Engineer: The target is the BppU N-terminal domain-containing protein from Defluviimonas, possibly just one domain of it.

Target sequence: MQFEIKQGEDLVIDFTRRDAAGVPVDISGDTITSKVAMRDFSGDLTTAKVNAAAGQGRLTASAAETATWPAATLEADVKFDGGAGQVRKSKTFRIKVTKGPTP

Starting nanobody, numbered sequentially along the chain: QVKLEESGGGLVQAGRSLRLSCAASEHLSSIFAMGWFRQAPGKERESVAVILGGSGFRSYADSVKGRFTISRDNAKKTLYLQMNSLKPEDTAVYYCAAEESLFDDELSWGQGTQVTVSS

Predicted complex (target, then binder):
Amino acid sequence: MQFEIKQGEDLVIDFTRRDAAGVPVDISGDTITSKVAMRDFSGDLTTAKVNAAAGQGRLTASAAETATWPAATLEADVKFDGGAGQVRKSKTFRIKVTKGPTP
Amino acid sequence: QVKLEESGGGLVQAGRSLRLSCAASEHLSSIFAMGWFRQAPGKERESVAVILGGSGFRSYADSVKGRFTISRDNAKKTLYLQMNSLKPEDTAVYYCAAEESLFDDELSWGQGTQVTVSS
Repeated sequence: MQFEIKQGEDLVIDFTRRDAAGVPVDISGDTITSKVAMRDFSGDLTTAKVNAAAGQGRLTASAAETATWPAATLEADVKFDGGAGQVRKSKTFRIKVTKGPTP
Repeated sequence: QVKLEESGGGLVQAGRSLRLSCAASEHLSSIFAMGWFRQAPGKERESVAVILGGSGFRSYADSVKGRFTISRDNAKKTLYLQMNSLKPEDTAVYYCAAEESLFDDELSWGQGTQVTVSS
């Protein structure tokens, strides 16, 4: 699915990392990073572990951060770095950023 | 896999309103994203509205902005689509969909509910 926000809105994305059978995967040992990007723009999503044993995490961007994002469709993913041989990425998902009349 | 069941479709006159419901087998906040899609005869299935599980961020197709509202009732495990100011071009089968995880491209789909808007 594609997510849409207006510039200057807070963005909060909760996720659960799951294996192929749909079972939650422990992320306690992972270093988690996330970026949003397009051709001439790159930004970070702040990551947090909400319930790491149950695979639950959160991606955020503040209203001040999203106010600076281009009004375009951005691509994003999440990297889980568990050490040697244990680096995994989510699928790429899309965030459509629009400009509203209220600043 | 989350199981989804739509209801609330029917025949309605243009300019009137209809509310669709989608019952889910799981708590909605544990699902990464849920949404409504529609497919008109001879057309591809298209996204109508999306809501993020935890945050509740909402997104709409341009063709329905200002007329349709996605919402949820977490206690009832139910997703809603309020459709106001209906037009004949809104005639389609409406599907509820869920994306449980960022790591699987597979969506869970309901069986669909027909909405027919007459002039």

Analyst: All structures and binding effects here are computed, and only experiments could confirm them.

Engineer: What happens if the binder takes serine 30 to aspartate in CDR1 and aspartate 105 to leucine in CDR3?

Analyst: Predicted affinity holds about level, so the starting design remains the incumbent. Position 30 goes from grazing the target's Arg18 to hydrogen bonding with it through the backbone. Position 105 only brushes target Lys91 with either side chain, which suggests a peripheral role.

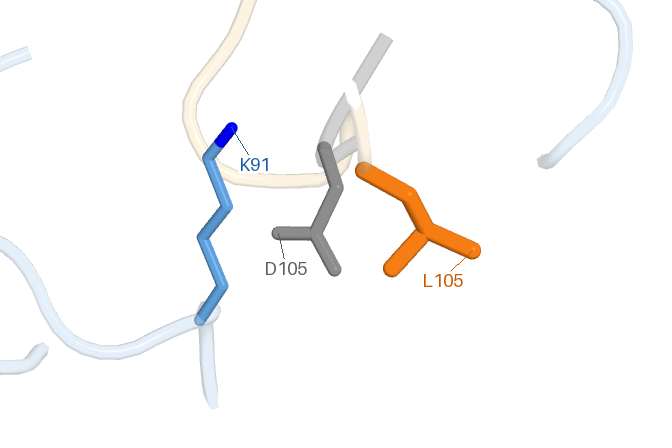
Aspartate 105 to leucine near target Lys91, with the old side chain gray, the new one orange and the target blue. Each close-up shows one of several predicted models, with close polar atoms joined by dashes; the description keeps to bonds found in a majority of the models.

Engineer: How about phenylalanine 32 to tryptophan and glycine 35 to valine, both in CDR1?

Analyst: Predicted affinity falls, and the candidate has no reliable placement on the target. The binder's Phe32 normally rests against hydrophobic target residues Ile13 and Phe15, while Gly35 hardly reaches target Met1. Either enlargement could cause crowding.

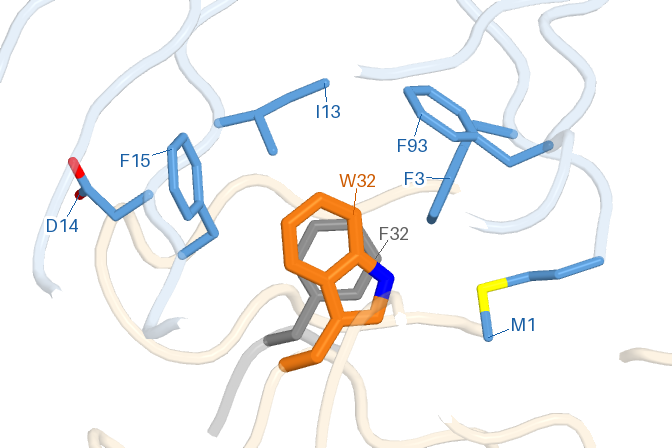
Phenylalanine 32 to tryptophan, with target Phe3, Ile13 and Phe15.

Engineer: And serine 59 to arginine in CDR2, with aspartate 105 to lysine?

Analyst: The pair lowers predicted affinity and leaves the binding mode uncertain. Binder Ser59 lies against target Glu4, where arginine might seem complementary, but the binder's Lys65 already forms a salt bridge there. Lysine at 105 could also repel target Lys91.

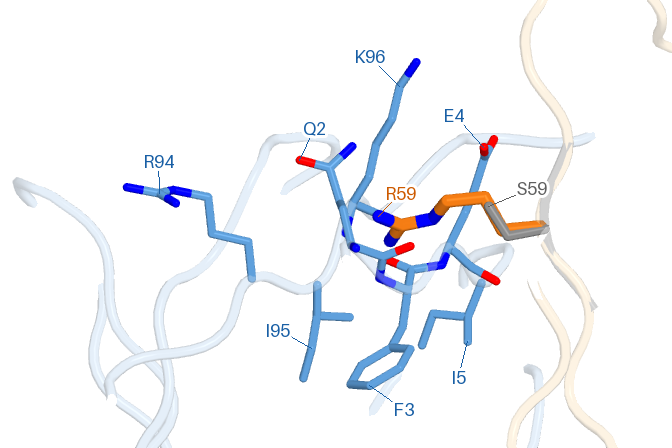
Serine 59 to arginine, laid onto the earlier design's pose, with target Phe3, Glu4 and Ile5.

Engineer: What about alanine 98 to isoleucine and leucine 102 to tyrosine in CDR3?

Analyst: Predicted affinity drops, with no dependable pose. Binder Ala98 only skims target Met1, but Leu102 nestles against target Phe15, Ser90 and Phe93 and pairs its backbone with Lys91. A hydroxyl may suit that largely greasy site poorly, though the bulkier residue at 98 could also be responsible.

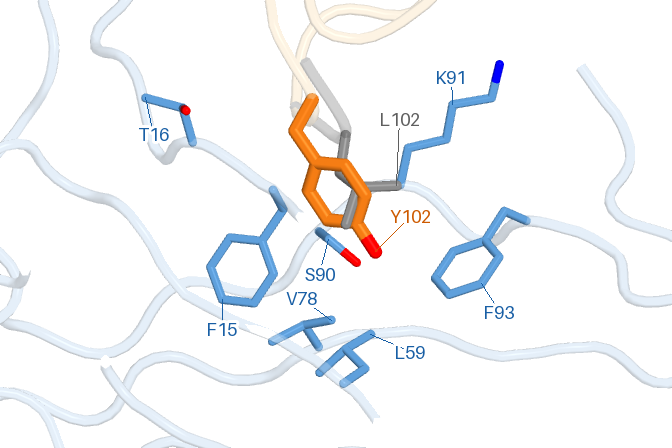
Leucine 102 to tyrosine, with target Phe15, Ser90, Lys91 and Phe93.

Engineer: Suppose we take methionine 34 to tyrosine in CDR1 and valine 50 to lysine in CDR2.

Analyst: Down goes predicted affinity, and no convincing complex emerges. The binder's Val50 sits against target Met1 and Phe3, so lysine would put a charge among nonpolar side chains. Binder Met34 has little contact with the target, but replacing it might disturb the nanobody itself.

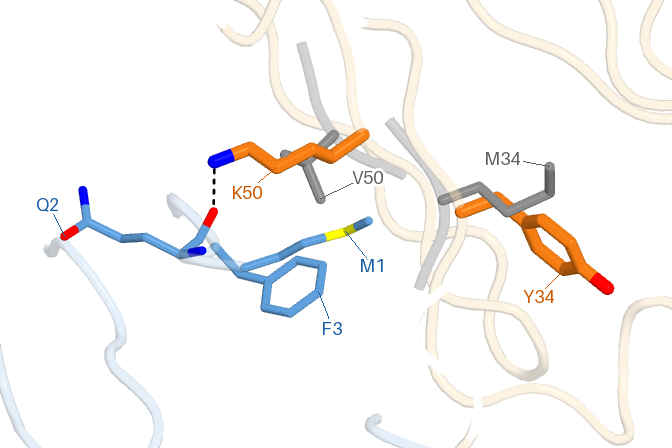
Valine 50 to lysine and methionine 34 to tyrosine, with target Met1, Gln2 and Phe3.

Engineer: What do glycine 54 to methionine in CDR2 and leucine 102 to glutamate do?

Analyst: Predicted affinity falls, and the pose is unresolved. Binder Gly54 merely grazes target Asp14. My suspicion lies more with the glutamate, since burying a carboxylate beside target Phe15 and Phe93 would cost it favorable contact with water.

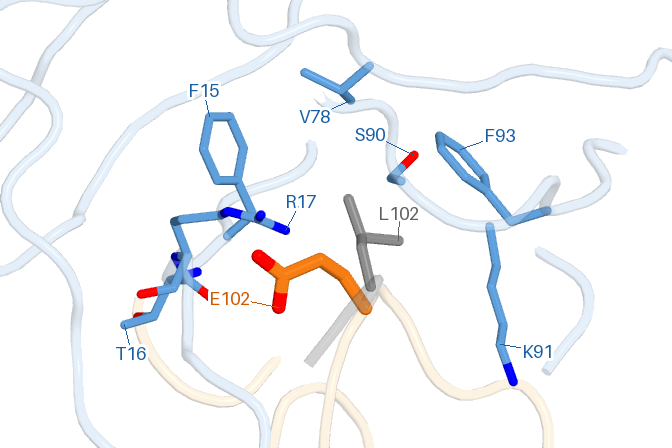
Leucine 102 to glutamate, with target Phe15, Val78 and Phe93.

Engineer: How does phenylalanine 103 to leucine fare with aspartate 104 to serine, both in CDR3?

Analyst: This candidate loses predicted affinity and cannot be placed with confidence. The binder's Phe103 lies against target Arg17, Phe80, Lys89 and Ser90. A flat ring suits both an aromatic neighbor and long basic side chains, and leucine may cover them less well. Binder Asp104 only brushes target Lys91.

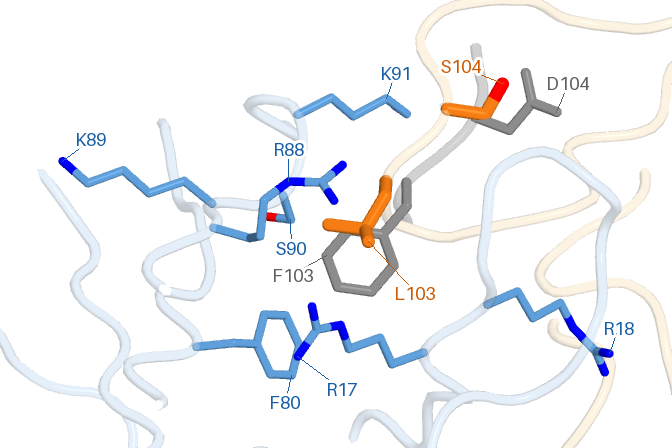
Phenylalanine 103 to leucine and aspartate 104 to serine, with target Arg17, Phe80, Lys89 and Lys91.

Engineer: And glutamate 99 to aspartate in CDR3, with aspartate 104 to serine?

Analyst: Predicted affinity rises, and this becomes the incumbent. The shorter Asp99 keeps the salt bridge to target Lys91 and the packing on Met1, while giving up packing on Lys91 and a hydrogen bond to Met1's backbone. Binder Ser104 and the unedited Ser101 both gain backbone hydrogen bonds to Lys91. The pair may let CDR3 settle more closely around that lysine. It also points to Leu103 as the previous candidate's likelier problem.

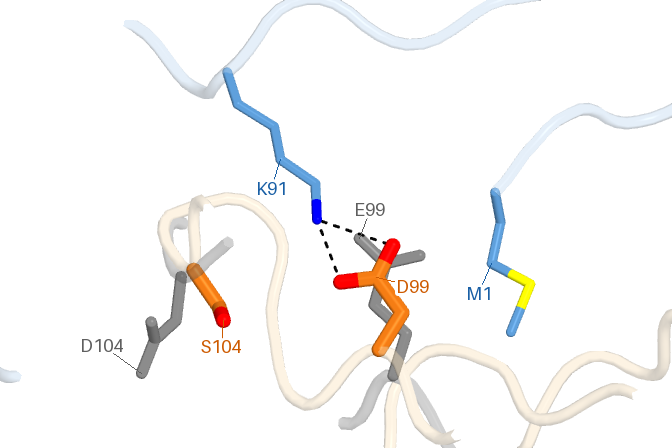
Glutamate 99 to aspartate and aspartate 104 to serine, with target Met1 and Lys91.

Engineer: With Asp99 and Ser104 carried forward, what about serine 101 to threonine and leucine 107 to arginine in CDR3?

Analyst: Predicted affinity falls steeply, and no trustworthy pose remains. Threonine's branching might distort the backbone through which binder Ser101 bonds to target Lys91. Arginine, meanwhile, brings a charge to where Leu107 makes nonpolar contact with target Met1. Either could explain the loss.

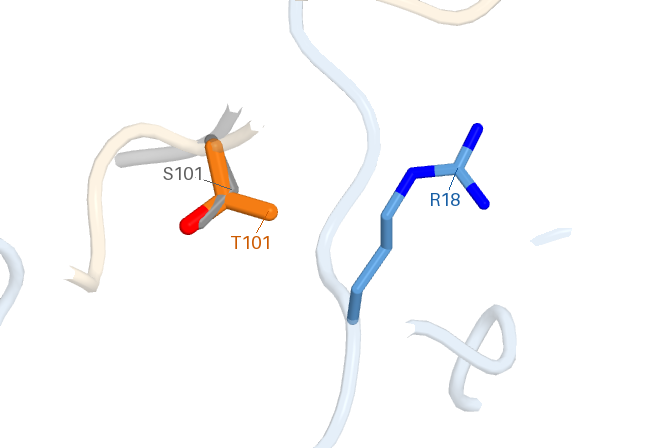
Serine 101 to threonine, with target Arg18.

Engineer: What comes of aspartate 99 to asparagine with phenylalanine 103 to leucine?

Analyst: A large fall in predicted affinity, without a credible pose. Asparagine resembles aspartate in shape but lacks the charge for a salt bridge with target Lys91. Leucine again removes the binder's ring, which in the incumbent also reaches target Arg88. Both losses plausibly matter.

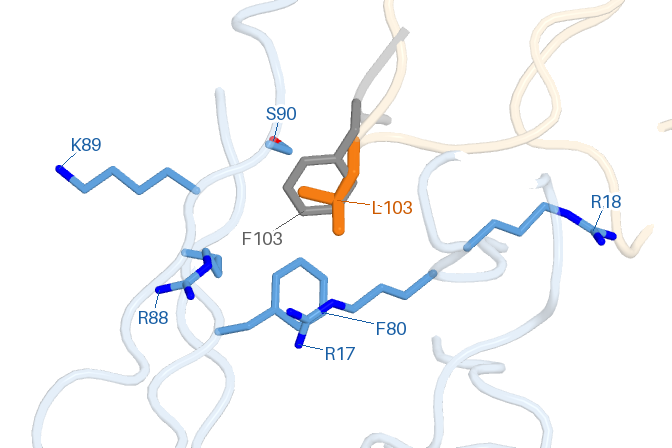
Phenylalanine 103 to leucine, with target Arg17, Phe80, Arg88 and Lys89.

Engineer: Consider leucine 102 to tryptophan and leucine 107 to methionine.

Analyst: Predicted affinity drops sharply, and the placement is uncertain. Both edits keep hydrophobic character, so shape may be the issue. Tryptophan could be too large for the site by target Phe15 and Phe93, and flexible methionine might sit less securely against target Met1.

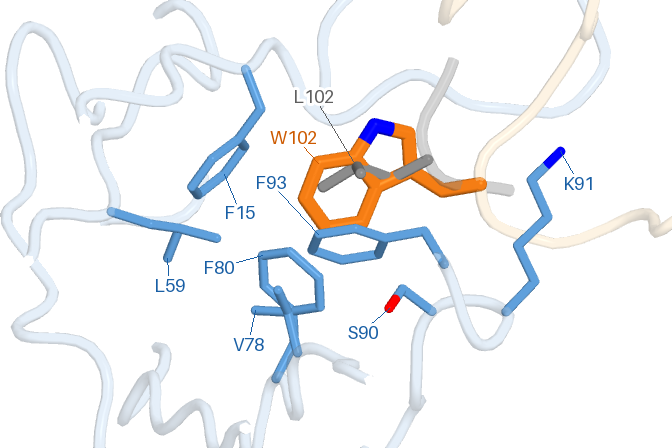
Leucine 102 to tryptophan, with target Phe15, Val78, Phe80 and Phe93.

Engineer: What if we use alanine 98 to glycine and leucine 107 to tyrosine?

Analyst: Predicted affinity declines. Binder Tyr107 keeps the packing on target Met1 and adds a hydrogen bond to its backbone, while position 98 still hardly touches it. These contacts don't explain the fall, though glycine might loosen the base of CDR3.

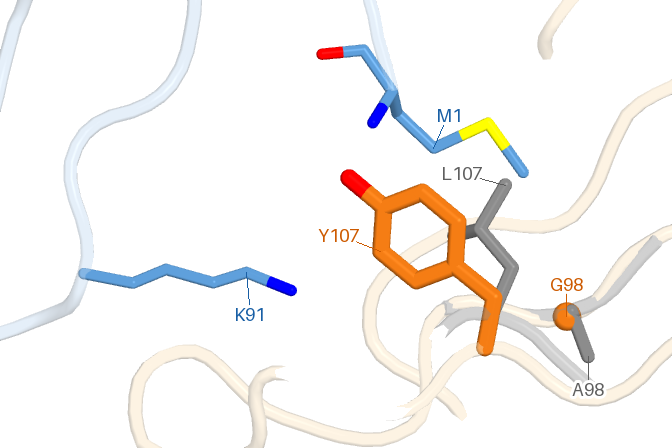
Leucine 107 to tyrosine and alanine 98 to glycine, with target Met1 and Lys91.

Engineer: And phenylalanine 103 to threonine with serine 104 to glycine?

Analyst: The fall in predicted affinity is large, and the model finds no firm pose. Threonine is probably too small to cover the target surface around Arg17 and Phe80. Glycine could still make the backbone bond to target Lys91, but may leave the loop too flexible to hold it.

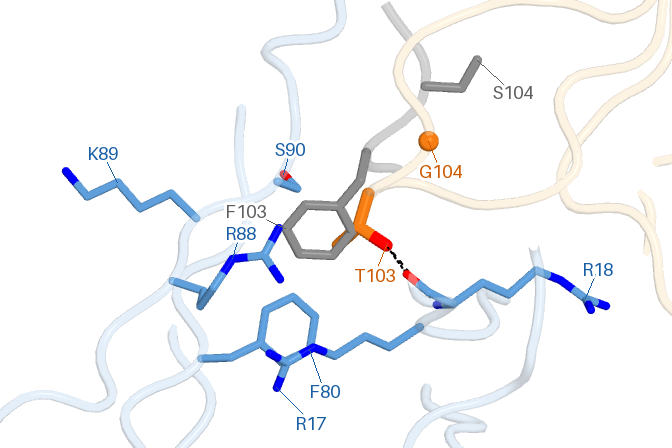
Phenylalanine 103 to threonine and serine 104 to glycine, with target Arg17, Phe80, Arg88 and Lys89.

Engineer: How about phenylalanine 32 to valine and leucine 102 to phenylalanine?

Analyst: Predicted affinity plunges, with no clear binding mode. The incumbent's Phe32 spans target Phe3, Ile13 and Phe15, a reach that valine lacks. The larger residue at 102 also borders target Phe15, but apparently cannot compensate and may add strain of its own.

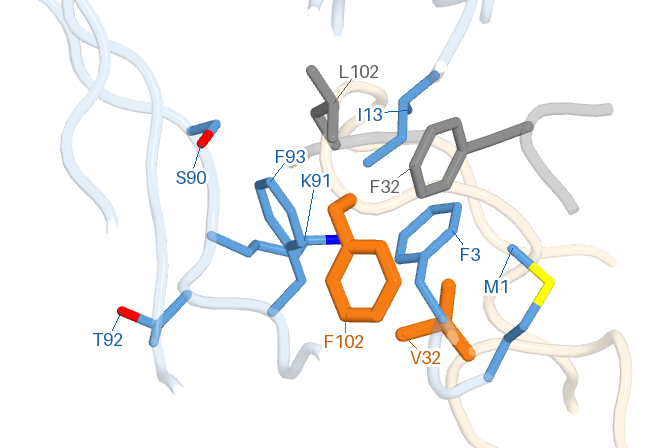
Leucine 102 to phenylalanine and phenylalanine 32 to valine, with target Phe3, Ile13 and Phe93.

Engineer: What if leucine 102 to phenylalanine comes with phenylalanine 103 to tryptophan instead?

Analyst: Predicted affinity still falls. Binder Phe102 retains leucine's contacts and extends to target Val78 and Phe80. Trp103 keeps its predecessor's neighbors and adds a hydrogen bond to the backbone of target Arg18. Elsewhere, binder Ser59 loses touch with target Glu4, so the bulkier loop may shift the whole nanobody. Since a ring can be accommodated at 102, Val32 looks the likelier cause of the previous candidate's lost pose.

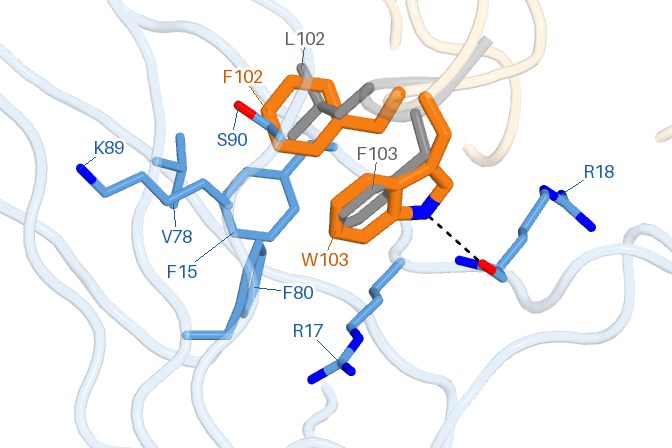
Phenylalanine 103 to tryptophan and leucine 102 to phenylalanine, with target Phe15, Arg18, Val78 and Phe80.

Engineer: What about leucine 52 to tyrosine in CDR2 and aspartate 99 to arginine?

Analyst: Predicted affinity is far lower, and no pose is well supported. Arginine replaces the binder's salt bridge to target Lys91 with a like charge, which probably repels. Tyrosine may also crowd target Phe3 and Ile13, where binder Leu52 normally fits.

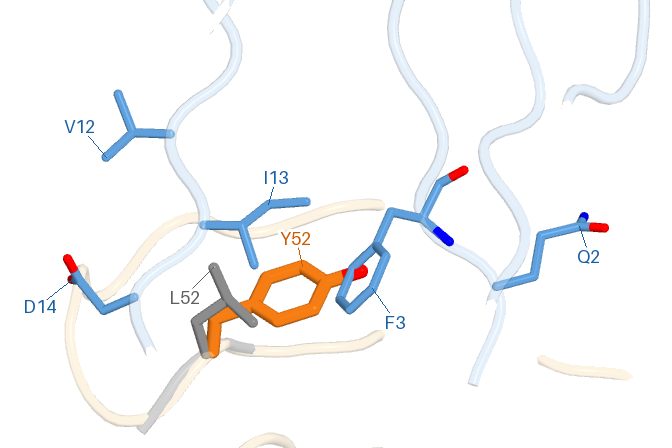
Leucine 52 to tyrosine, laid onto the earlier design's pose, with target Phe3, Val12 and Ile13.

Engineer: And glycine 54 to leucine with phenylalanine 57 to methionine, both in CDR2?

Analyst: Predicted affinity rises, giving a new incumbent. Binder Leu54 now rests on target Asp14. Where Phe57 lay against target Ile5, Met57 meets Phe3, Leu11 and Val12, perhaps because a flexible chain follows these hydrophobic strands better than a rigid ring. Target Phe3 also gains contact with binder Ser59 and loses it with Phe32 and Ala33. The two edits' contributions can't be separated here.

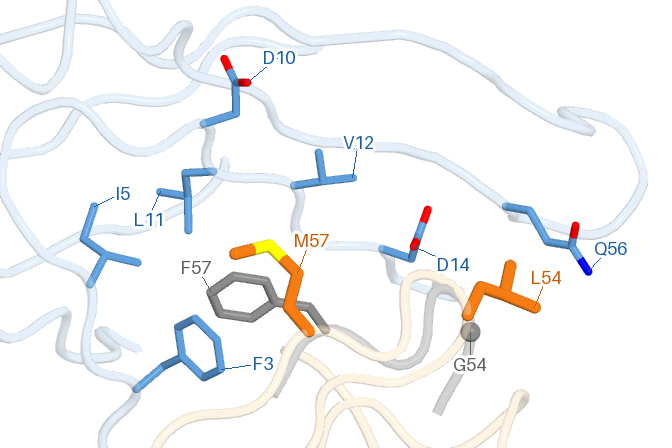
Phenylalanine 57 to methionine and glycine 54 to leucine, with target Phe3, Ile5, Leu11, Val12 and Asp14.

Engineer: On that incumbent, what do serine 30 to aspartate and leucine 54 to glycine do?

Analyst: Predicted affinity rises strongly, and the candidate takes over as incumbent. Position 30 loses its backbone hydrogen bond to target Arg18, and position 54 goes back to grazing target Asp14, so these contacts don't account for the gain. Glycine may relax the CDR2 turn, and aspartate may offer loose attraction to Arg18, though its earlier pairing brought no benefit. Leu54 seems dispensable, which suggests Met57 drove the previous rise.

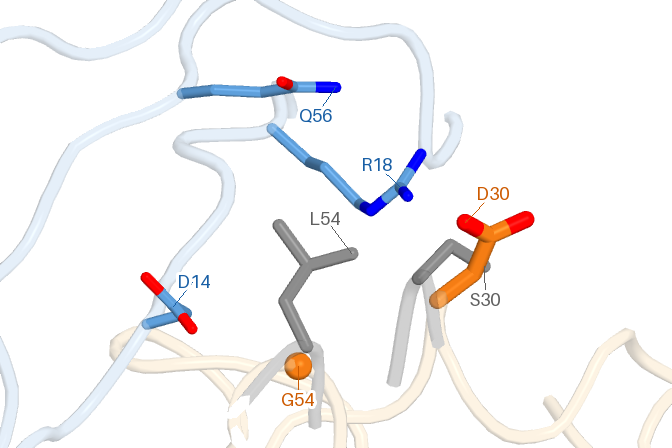
Leucine 54 to glycine and serine 30 to aspartate, with target Asp14 and Arg18.

Engineer: Which design comes out best overall?

Analyst: That last candidate, with a confidently modelled interface and predicted affinity far above the start. It carries serine 30 to aspartate, phenylalanine 57 to methionine, glutamate 99 to aspartate and aspartate 104 to serine.

Final sequence: QVKLEESGGGLVQAGRSLRLSCAASEHLSDIFAMGWFRQAPGKERESVAVILGGSGMRSYADSVKGRFTISRDNAKKTLYLQMNSLKPEDTAVYYCAADESLFSDELSWGQGTQVTVSS

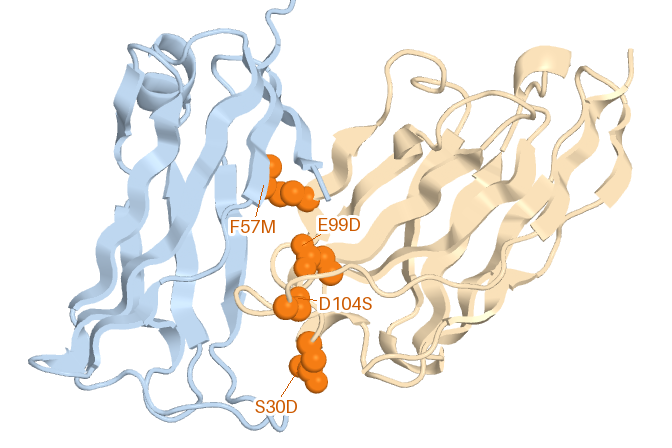
The whole final complex, with the target pale blue, the binder pale orange and side chains that differ from the start as orange spheres.

Engineer: So what does this target want from a binder?

Analyst: The predictions favor well-fitted hydrophobic side chains, though every edit came paired, so single-position preferences are inferences. The binder's Phe37, Val50 and Leu107 meet target Met1, while Phe32, Leu52 and Met57 cover the strands bearing target Phe3, Leu11, Val12, Ile13 and Phe15. In CDR3, they favor leucine at 102 against target Phe15, Val78 and Phe93, and phenylalanine at 103 against Arg17 and Phe80.

Target Lys91 is the polar anchor, best served by binder Asp99 and backbone hydrogen bonds from Ser101, Leu102 and Ser104. Target Glu4 is met by binder Ser59 and Lys65, and binder Ser55 bonds to target Val12 and Asp14, beside a glycine retained at 54.

The predictions disfavor charges in the hydrophobic patches, removing the acid at 99, shrinking the rings at 32 or 103, and enlarging residues that already fit, even when that adds contacts.